# Side-chain replacements in a minibinder against a Paenibacillus DUF3221 protein

The starting design was a 65-residue minibinder, an N-terminal loop followed by two helices, modelled against strands and loops of a DUF3221 domain-containing protein from Paenibacillus.

Target: MKPLLLALLIAMAFTTGCTTSSQKAEPQNKEQNNDSEEFRIDEGRIVEKTMRWENTYLVLLIPNLSKEEVMTKTRNQLVEENKEQDIAYYFVDKKLYNTLDIGQQVRVKAELHQLEPYPPIRSAIKLEVLE

Starting design: QRYLRIDFKSEKEILYYFKMAYRQIVRSAEASGEGIDDPETLAELRALFREMMEEMREFLREQQQ

The binder's loop ran alongside target M51 and R52. Helix 1 laid Y17 and M20 on a hydrophobic patch formed by target F91, L115 and I121. Further along, binder Q24 hydrogen-bonded to the target backbone, while R23 and R27 formed salt bridges with target E111. Helix 2 gathered L48, E51, M52 and E55 around target W53. All structures and outcomes here were computed by a prediction model rather than measured, and real binding may differ.

Mutant 1. I6K replaced a binder loop isoleucine that rested against target R52, P117 and I121. It ranked lower than the starting design, which remained the running best. The model could not place the mutant reliably, but a lysine there would probably have traded hydrophobic contact for a positive charge beside target R52.

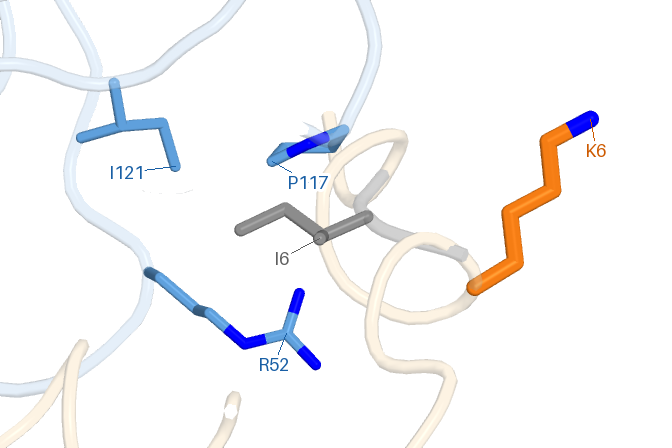
I6K near target R52, P117 and I121, with the old side chain in gray, the new one in orange and target residues in blue. Only one of the repeated predictions is pictured each time, with dashes for its possible hydrogen bonds; a bond that most other predictions lack is treated as absent in the text.

Mutant 2. Y17F removed the hydroxyl from a helix 1 tyrosine that lay among target R52, W53, F91, L115 and I121 and hydrogen-bonded to target T56. The mutant came out far ahead in the prediction and became the running best. Phenylalanine kept the same neighbours without the hydrogen bond, and the backbone of binder L4 and I6 gained bonds to target T50 and R52. The largely nonpolar pocket may have charged more for burying a hydroxyl than one hydrogen bond repaid.

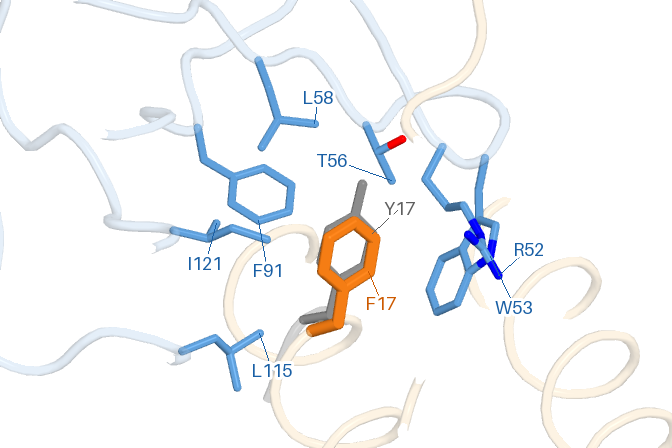
Y17F among target R52, W53, T56, L58, F91, L115 and I121.

Mutant 3. R2N/K19F changed a loop arginine that grazed target T50 and M51 and a helix 1 lysine that just reached target G17. The pair ranked higher, and both replacements were carried forward. In a shifted pose, binder N2 hydrogen-bonded with target K49, T50 and M51, partly through its own backbone, while F19 met L8 in the target's hydrophobic N-terminal stretch. Either the closer pairing of the loop or the new nonpolar contact could have been responsible.

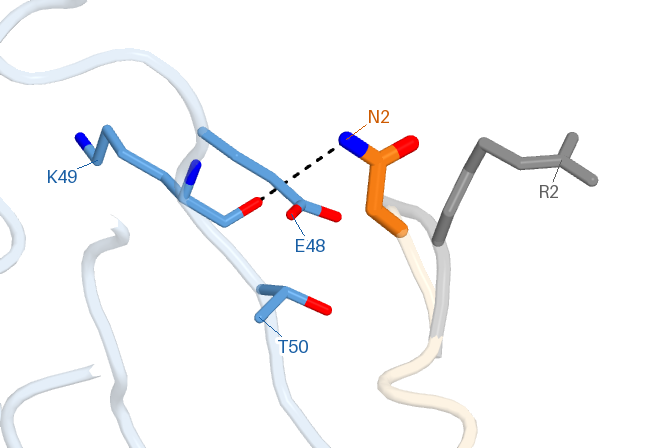
R2N beside target E48, K49 and T50, with the old binder laid onto the new pose.

Mutant 4. Y16T/E55D altered a helix 1 tyrosine lying on target H113 and L115, and a helix 2 glutamate that formed a salt bridge with target R52 and a hydrogen bond with target W53. This mutant came out behind the running best. Aspartate kept both interactions, but threonine no longer reached target H113. Binder I6 also lost its backbone bond to target R52, and F17 its contact with target T56. The shorter side chains probably fitted less well, though their shares were unclear.

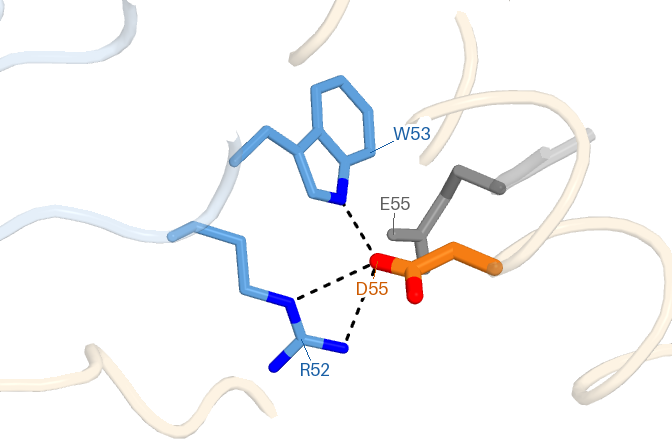
E55D with target R52 and W53.

Mutant 5. Q24I/S28G replaced two helix 1 residues: a glutamine that hydrogen-bonded to target S123 and the backbone of target F91, D93 and A124, and a serine that touched target D93. The prediction put it far behind. Isoleucine occupied the same site without any of those bonds, and glycine scarcely reached target D93. Unpartnered polar groups on the target were a likely cost, and glycine may also have loosened the helix.

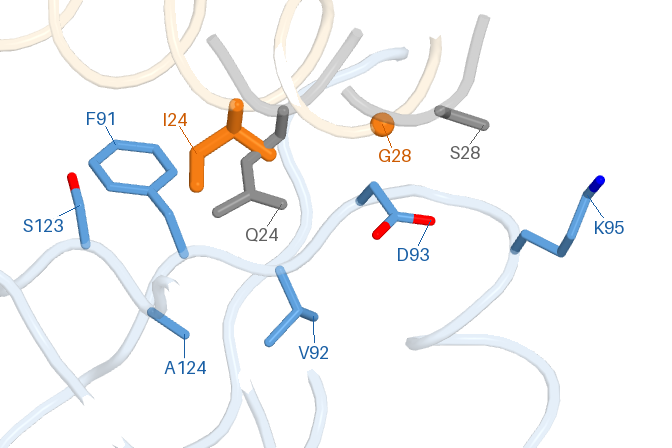
Q24I/S28G near target F91, V92, D93, K95, S123 and A124.

Mutant 6. E13Y/F49Y put tyrosines in place of a helix 1 glutamate that brushed target L115 and a helix 2 phenylalanine that leaned on target I10. It ranked far lower. No dependable pose emerged, so contacts could not show whether the added bulk at 13 or the hydroxyl at 49 mattered.

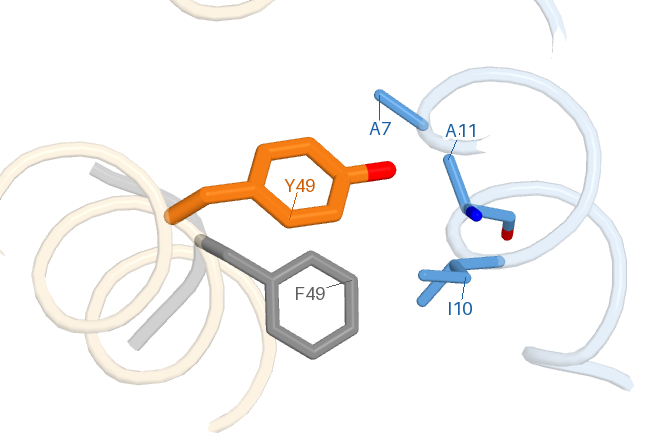
F49Y near target A7, I10 and A11, with the mutant laid onto the earlier design's pose.

Mutant 7. E55D, now alone, shortened the helix 2 glutamate that engaged target R52 and W53. The mutant fell far behind in the prediction. Its salt bridge and hydrogen bond both survived, although binder F17 again left target T56. A shorter reach may have strained the surrounding fit, but the contacts explained neither the size of the drop nor why it was milder alongside Y16T.

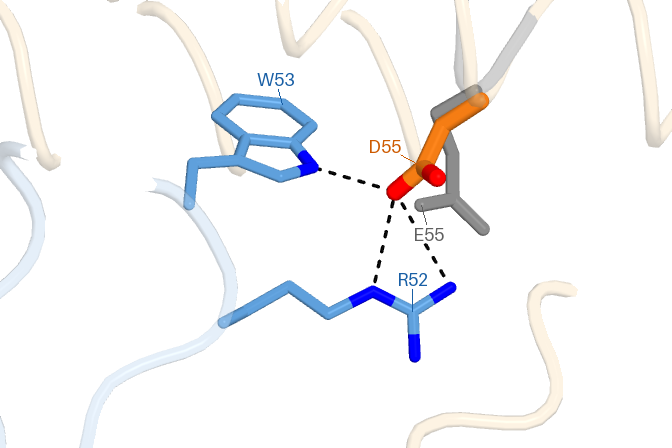
E55D beside target R52 and W53, with the old binder laid onto the new pose.

Mutant 8. F8Q/E11R changed a loop phenylalanine that lay against target R52 and a helix 1 glutamate with no lasting target contact. It ranked far below the running best, and its placement was uncertain. Losing an aromatic face against the arginine was one plausible cause, but the charge reversal at 11 could not be excluded.

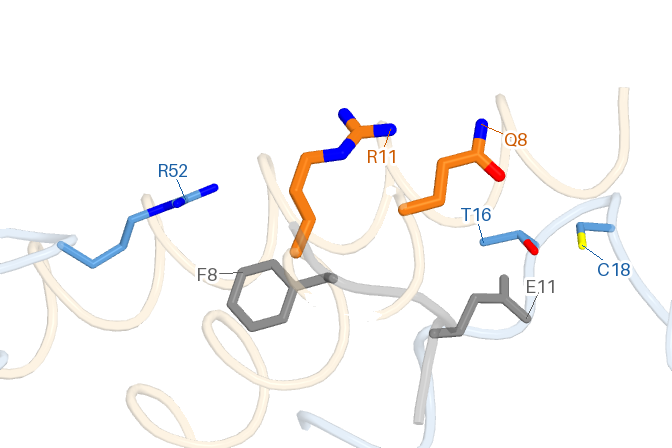
F8Q/E11R with target T16, C18 and R52, the mutant superposed on the earlier design's pose.

Mutant 9. N2E/Q24M replaced the loop asparagine bonded to target K49, T50 and M51, and the helix 1 glutamine bonded to target F91, D93, S123 and A124. This pair came out far behind. Binder E2 retained only its backbone bond to target T50, and M24 touched target F91, V92 and D93 without hydrogen bonding. Two polar networks were depleted at once, and either loss could have contributed.

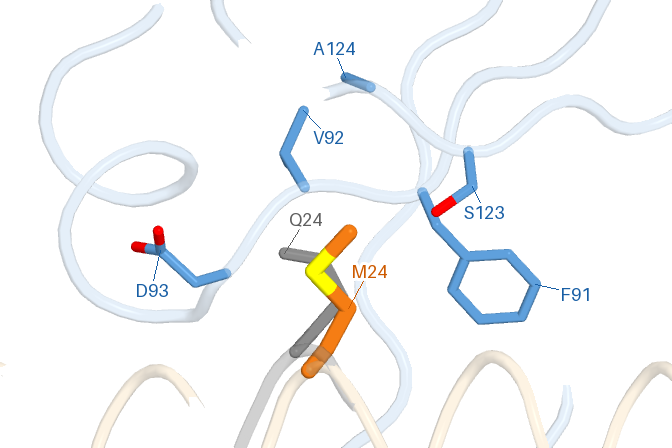
Q24M among target F91, V92, D93, S123 and A124.

Mutant 10. I25R exchanged a helix 1 isoleucine that only skimmed target N55. The mutant ranked far lower. Arginine found no steady partner on the target. Binder S28 gained a hydrogen bond to target D93, but Q24 lost its hold on that residue and F17 parted from target T56. The isoleucine may have supported the binder's own packing, keeping its neighbours in position.

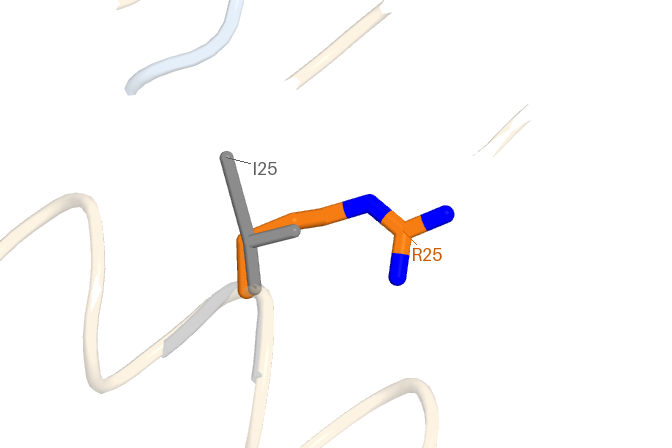
I25R with the old binder laid onto the new pose and no target residue near enough to draw.

Mutant 11. L15F/F17I changed two helix 1 residues, a leucine without steady target contact and the phenylalanine enclosed by target R52, W53, T56, F91, L115 and I121. It finished far behind in the prediction. Binder F15 gained no stable contact, I17 fell short of target R52 and T56, and the loop lost the bond from I6 to target R52. A smaller, branched side chain probably filled the pocket less well than a ring, although F17I was not tested alone.

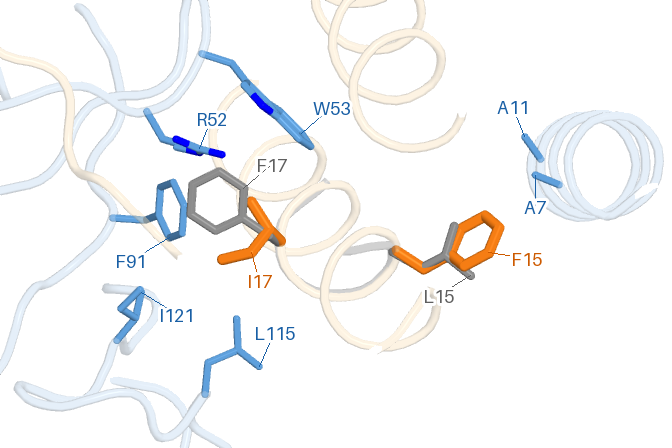
L15F/F17I with target A7, A11, R52, W53, F91, L115 and I121.

Mutant 12. Q24M by itself replaced the glutamine that linked target S123 with the backbone of target F91, D93 and A124. It ranked far lower than the running best. Methionine kept the packing against target F91, V92 and D93 but none of the hydrogen bonds, and binder F17 and S28 lost touch with target T56 and D93, respectively. This suggested that the site needed the amide's donor and acceptor, for which similar bulk was no substitute.

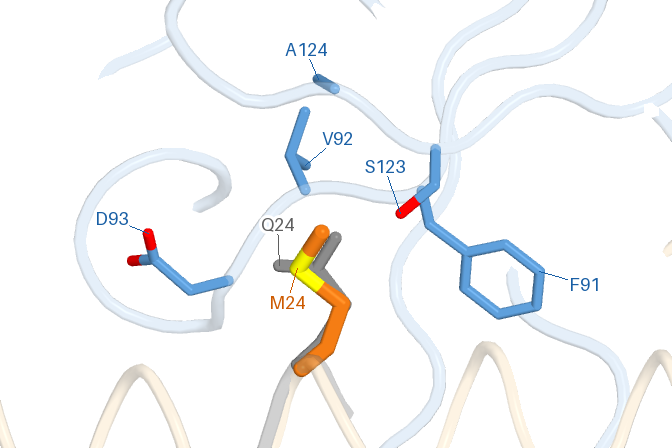
Q24M near target F91, V92, D93, S123 and A124, with the old binder laid onto the new pose.

Mutant 13. E40W/M56I altered two helix 2 residues, neither in steady contact with the target. The mutant came out behind. The new side chains made no lasting contact either, and the only addition was binder F49 against target L9. The contacts did not account for the result; an effect on the binder's own fold was possible.

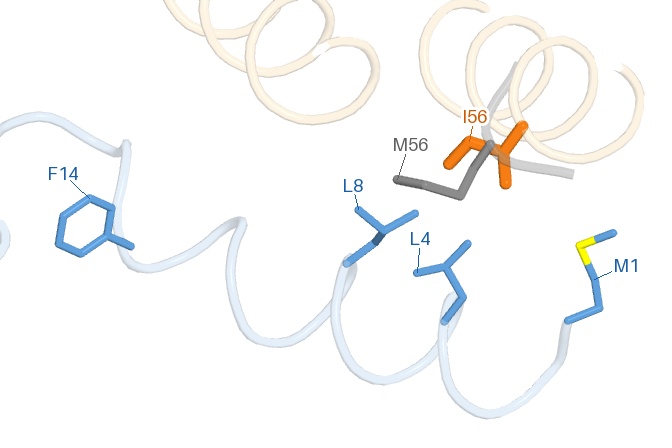
M56I with target M1, L4, L8 and F14.

Mutant 14. L48A trimmed a helix 2 leucine that sat against target W53. The prediction ranked it far lower. Alanine hardly reached the tryptophan, and a new contact between binder I6 and target R52 evidently did not compensate. The likely cost was lost hydrophobic cover for the indole ring.

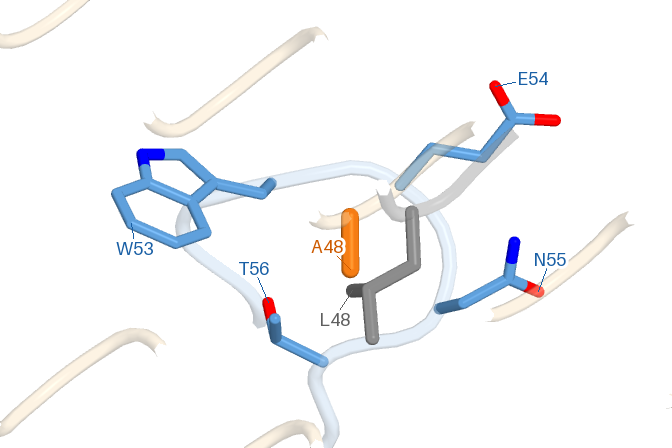
L48A beside target W53, E54, N55 and T56.

Mutant 15. F8M/M52Q replaced the loop phenylalanine on target R52 and a helix 2 methionine on target W53. It came out far behind, with no reliable pose to inspect. As in mutant 8, the ring at position 8 was gone, but placing a polar amide beside target W53 was an equally reasonable explanation.

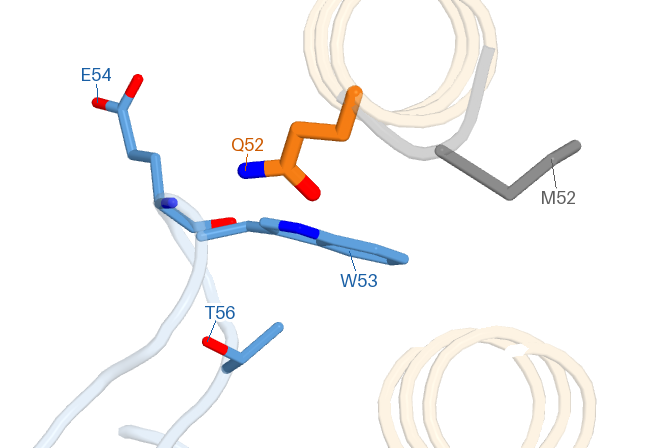
M52Q near target W53, E54 and T56, with the mutant laid onto the earlier design's pose.

Mutant 16. E11T/Q24M changed a helix 1 glutamate with no regular target partner, together with the glutamine bonded to target F91, D93, S123 and A124. This combination ranked far lower. Binder T11 made no steady contact, and M24 again packed without hydrogen bonds. No other contacts changed, which supported the missing bonds as the main cause.

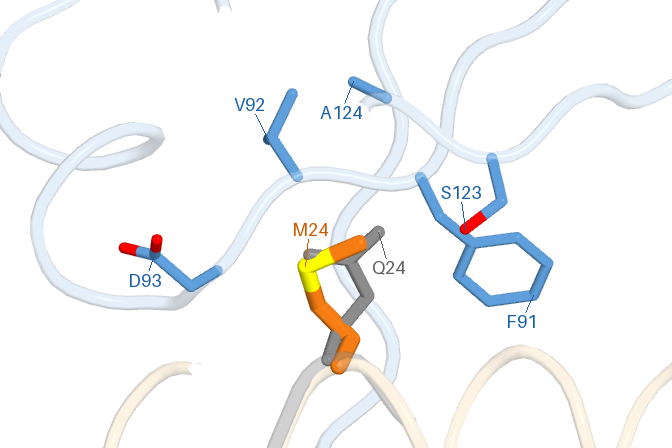
Q24M against target F91, V92, D93, S123 and A124, the old binder superposed on the new pose.

Mutant 17. F18Y/E58R replaced a helix 1 phenylalanine resting on target W53 and a helix 2 glutamate without steady target contact. The mutant came out ahead and became the running best. The pose shifted, with binder Y18 against target T56, and both R58 and Y3 against target W53. Binder R27 gained a hydrogen bond to target S123, while N2 and I6 each gave up a backbone bond. Arginine often packs favorably on tryptophan and may have helped here, but neither replacement was isolated.

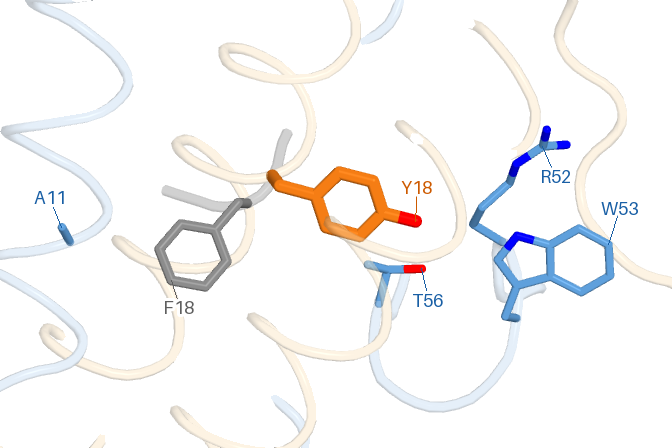
F18Y with target A11, R52, W53 and T56.

Mutant 18. L42T/E51S changed two helix 2 residues: a leucine with no lasting target contact, and a glutamate that touched target W53 and hydrogen-bonded to target N55 and the backbone of target W53, E54 and N55. It ranked about level with the running best and was not kept. Binder S51 retained the W53 contact and one bond to N55, T42 touched target P3, and Y18 gained packing and a hydrogen bond with target W53. The lost backbone bonds were perhaps dispensable, or were offset by these gains.

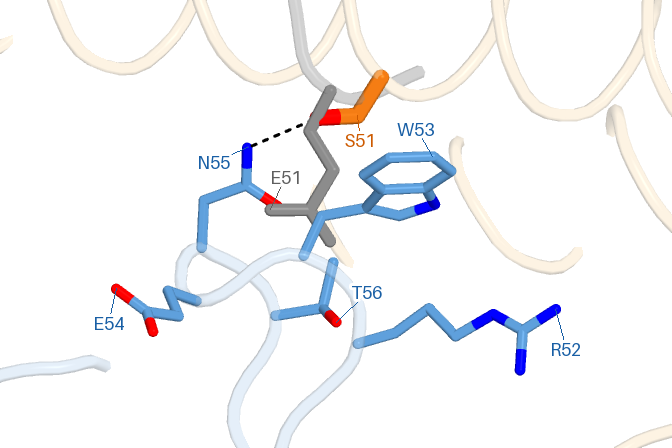
E51S beside target R52, W53, E54, N55 and T56.

The overall best was mutant 17, carrying R2N/Y17F/F18Y/K19F/E58R. It ranked far higher than the starting design, and its interface was predicted with confidence.

Final design: QNYLRIDFKSEKEILYFYFMAYRQIVRSAEASGEGIDDPETLAELRALFREMMEEMRRFLREQQQ

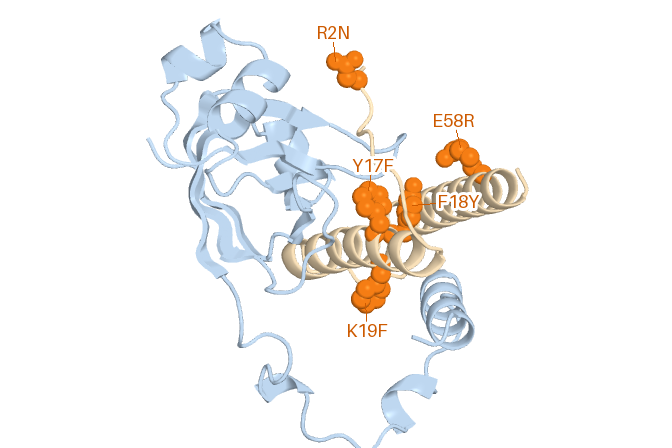
The whole final complex, with the target in pale blue, the binder in pale orange and side chains that differ from the start as orange spheres.

The predictions favored two anchors on binder helix 1. One was phenylalanine at 17, in the pocket lined by target F91, L115 and I121, where it ranked far above tyrosine. The other was glutamine at 24, bonded to the target's backbone and S123; every mutant with a hydrophobic residue there fell far behind. Around these anchors, binder Y16 and M20 covered target L115, and R23 and R27 paired with target E111, though none was tested alone.

Near target R52 and W53, the predictions favored binder glutamate over aspartate at 55 and leucine over alanine at 48, both tested before the final pose placed L48 against target N55. Binder N2 with F19, and Y18 with R58, were favored as pairs. The changes to avoid, by these predictions, were removing the amide at 24, shortening 48 or 55, replacing the isoleucines at 6 or 25 with a positive charge and, less certainly, giving up the aromatic rings at 8 and 17.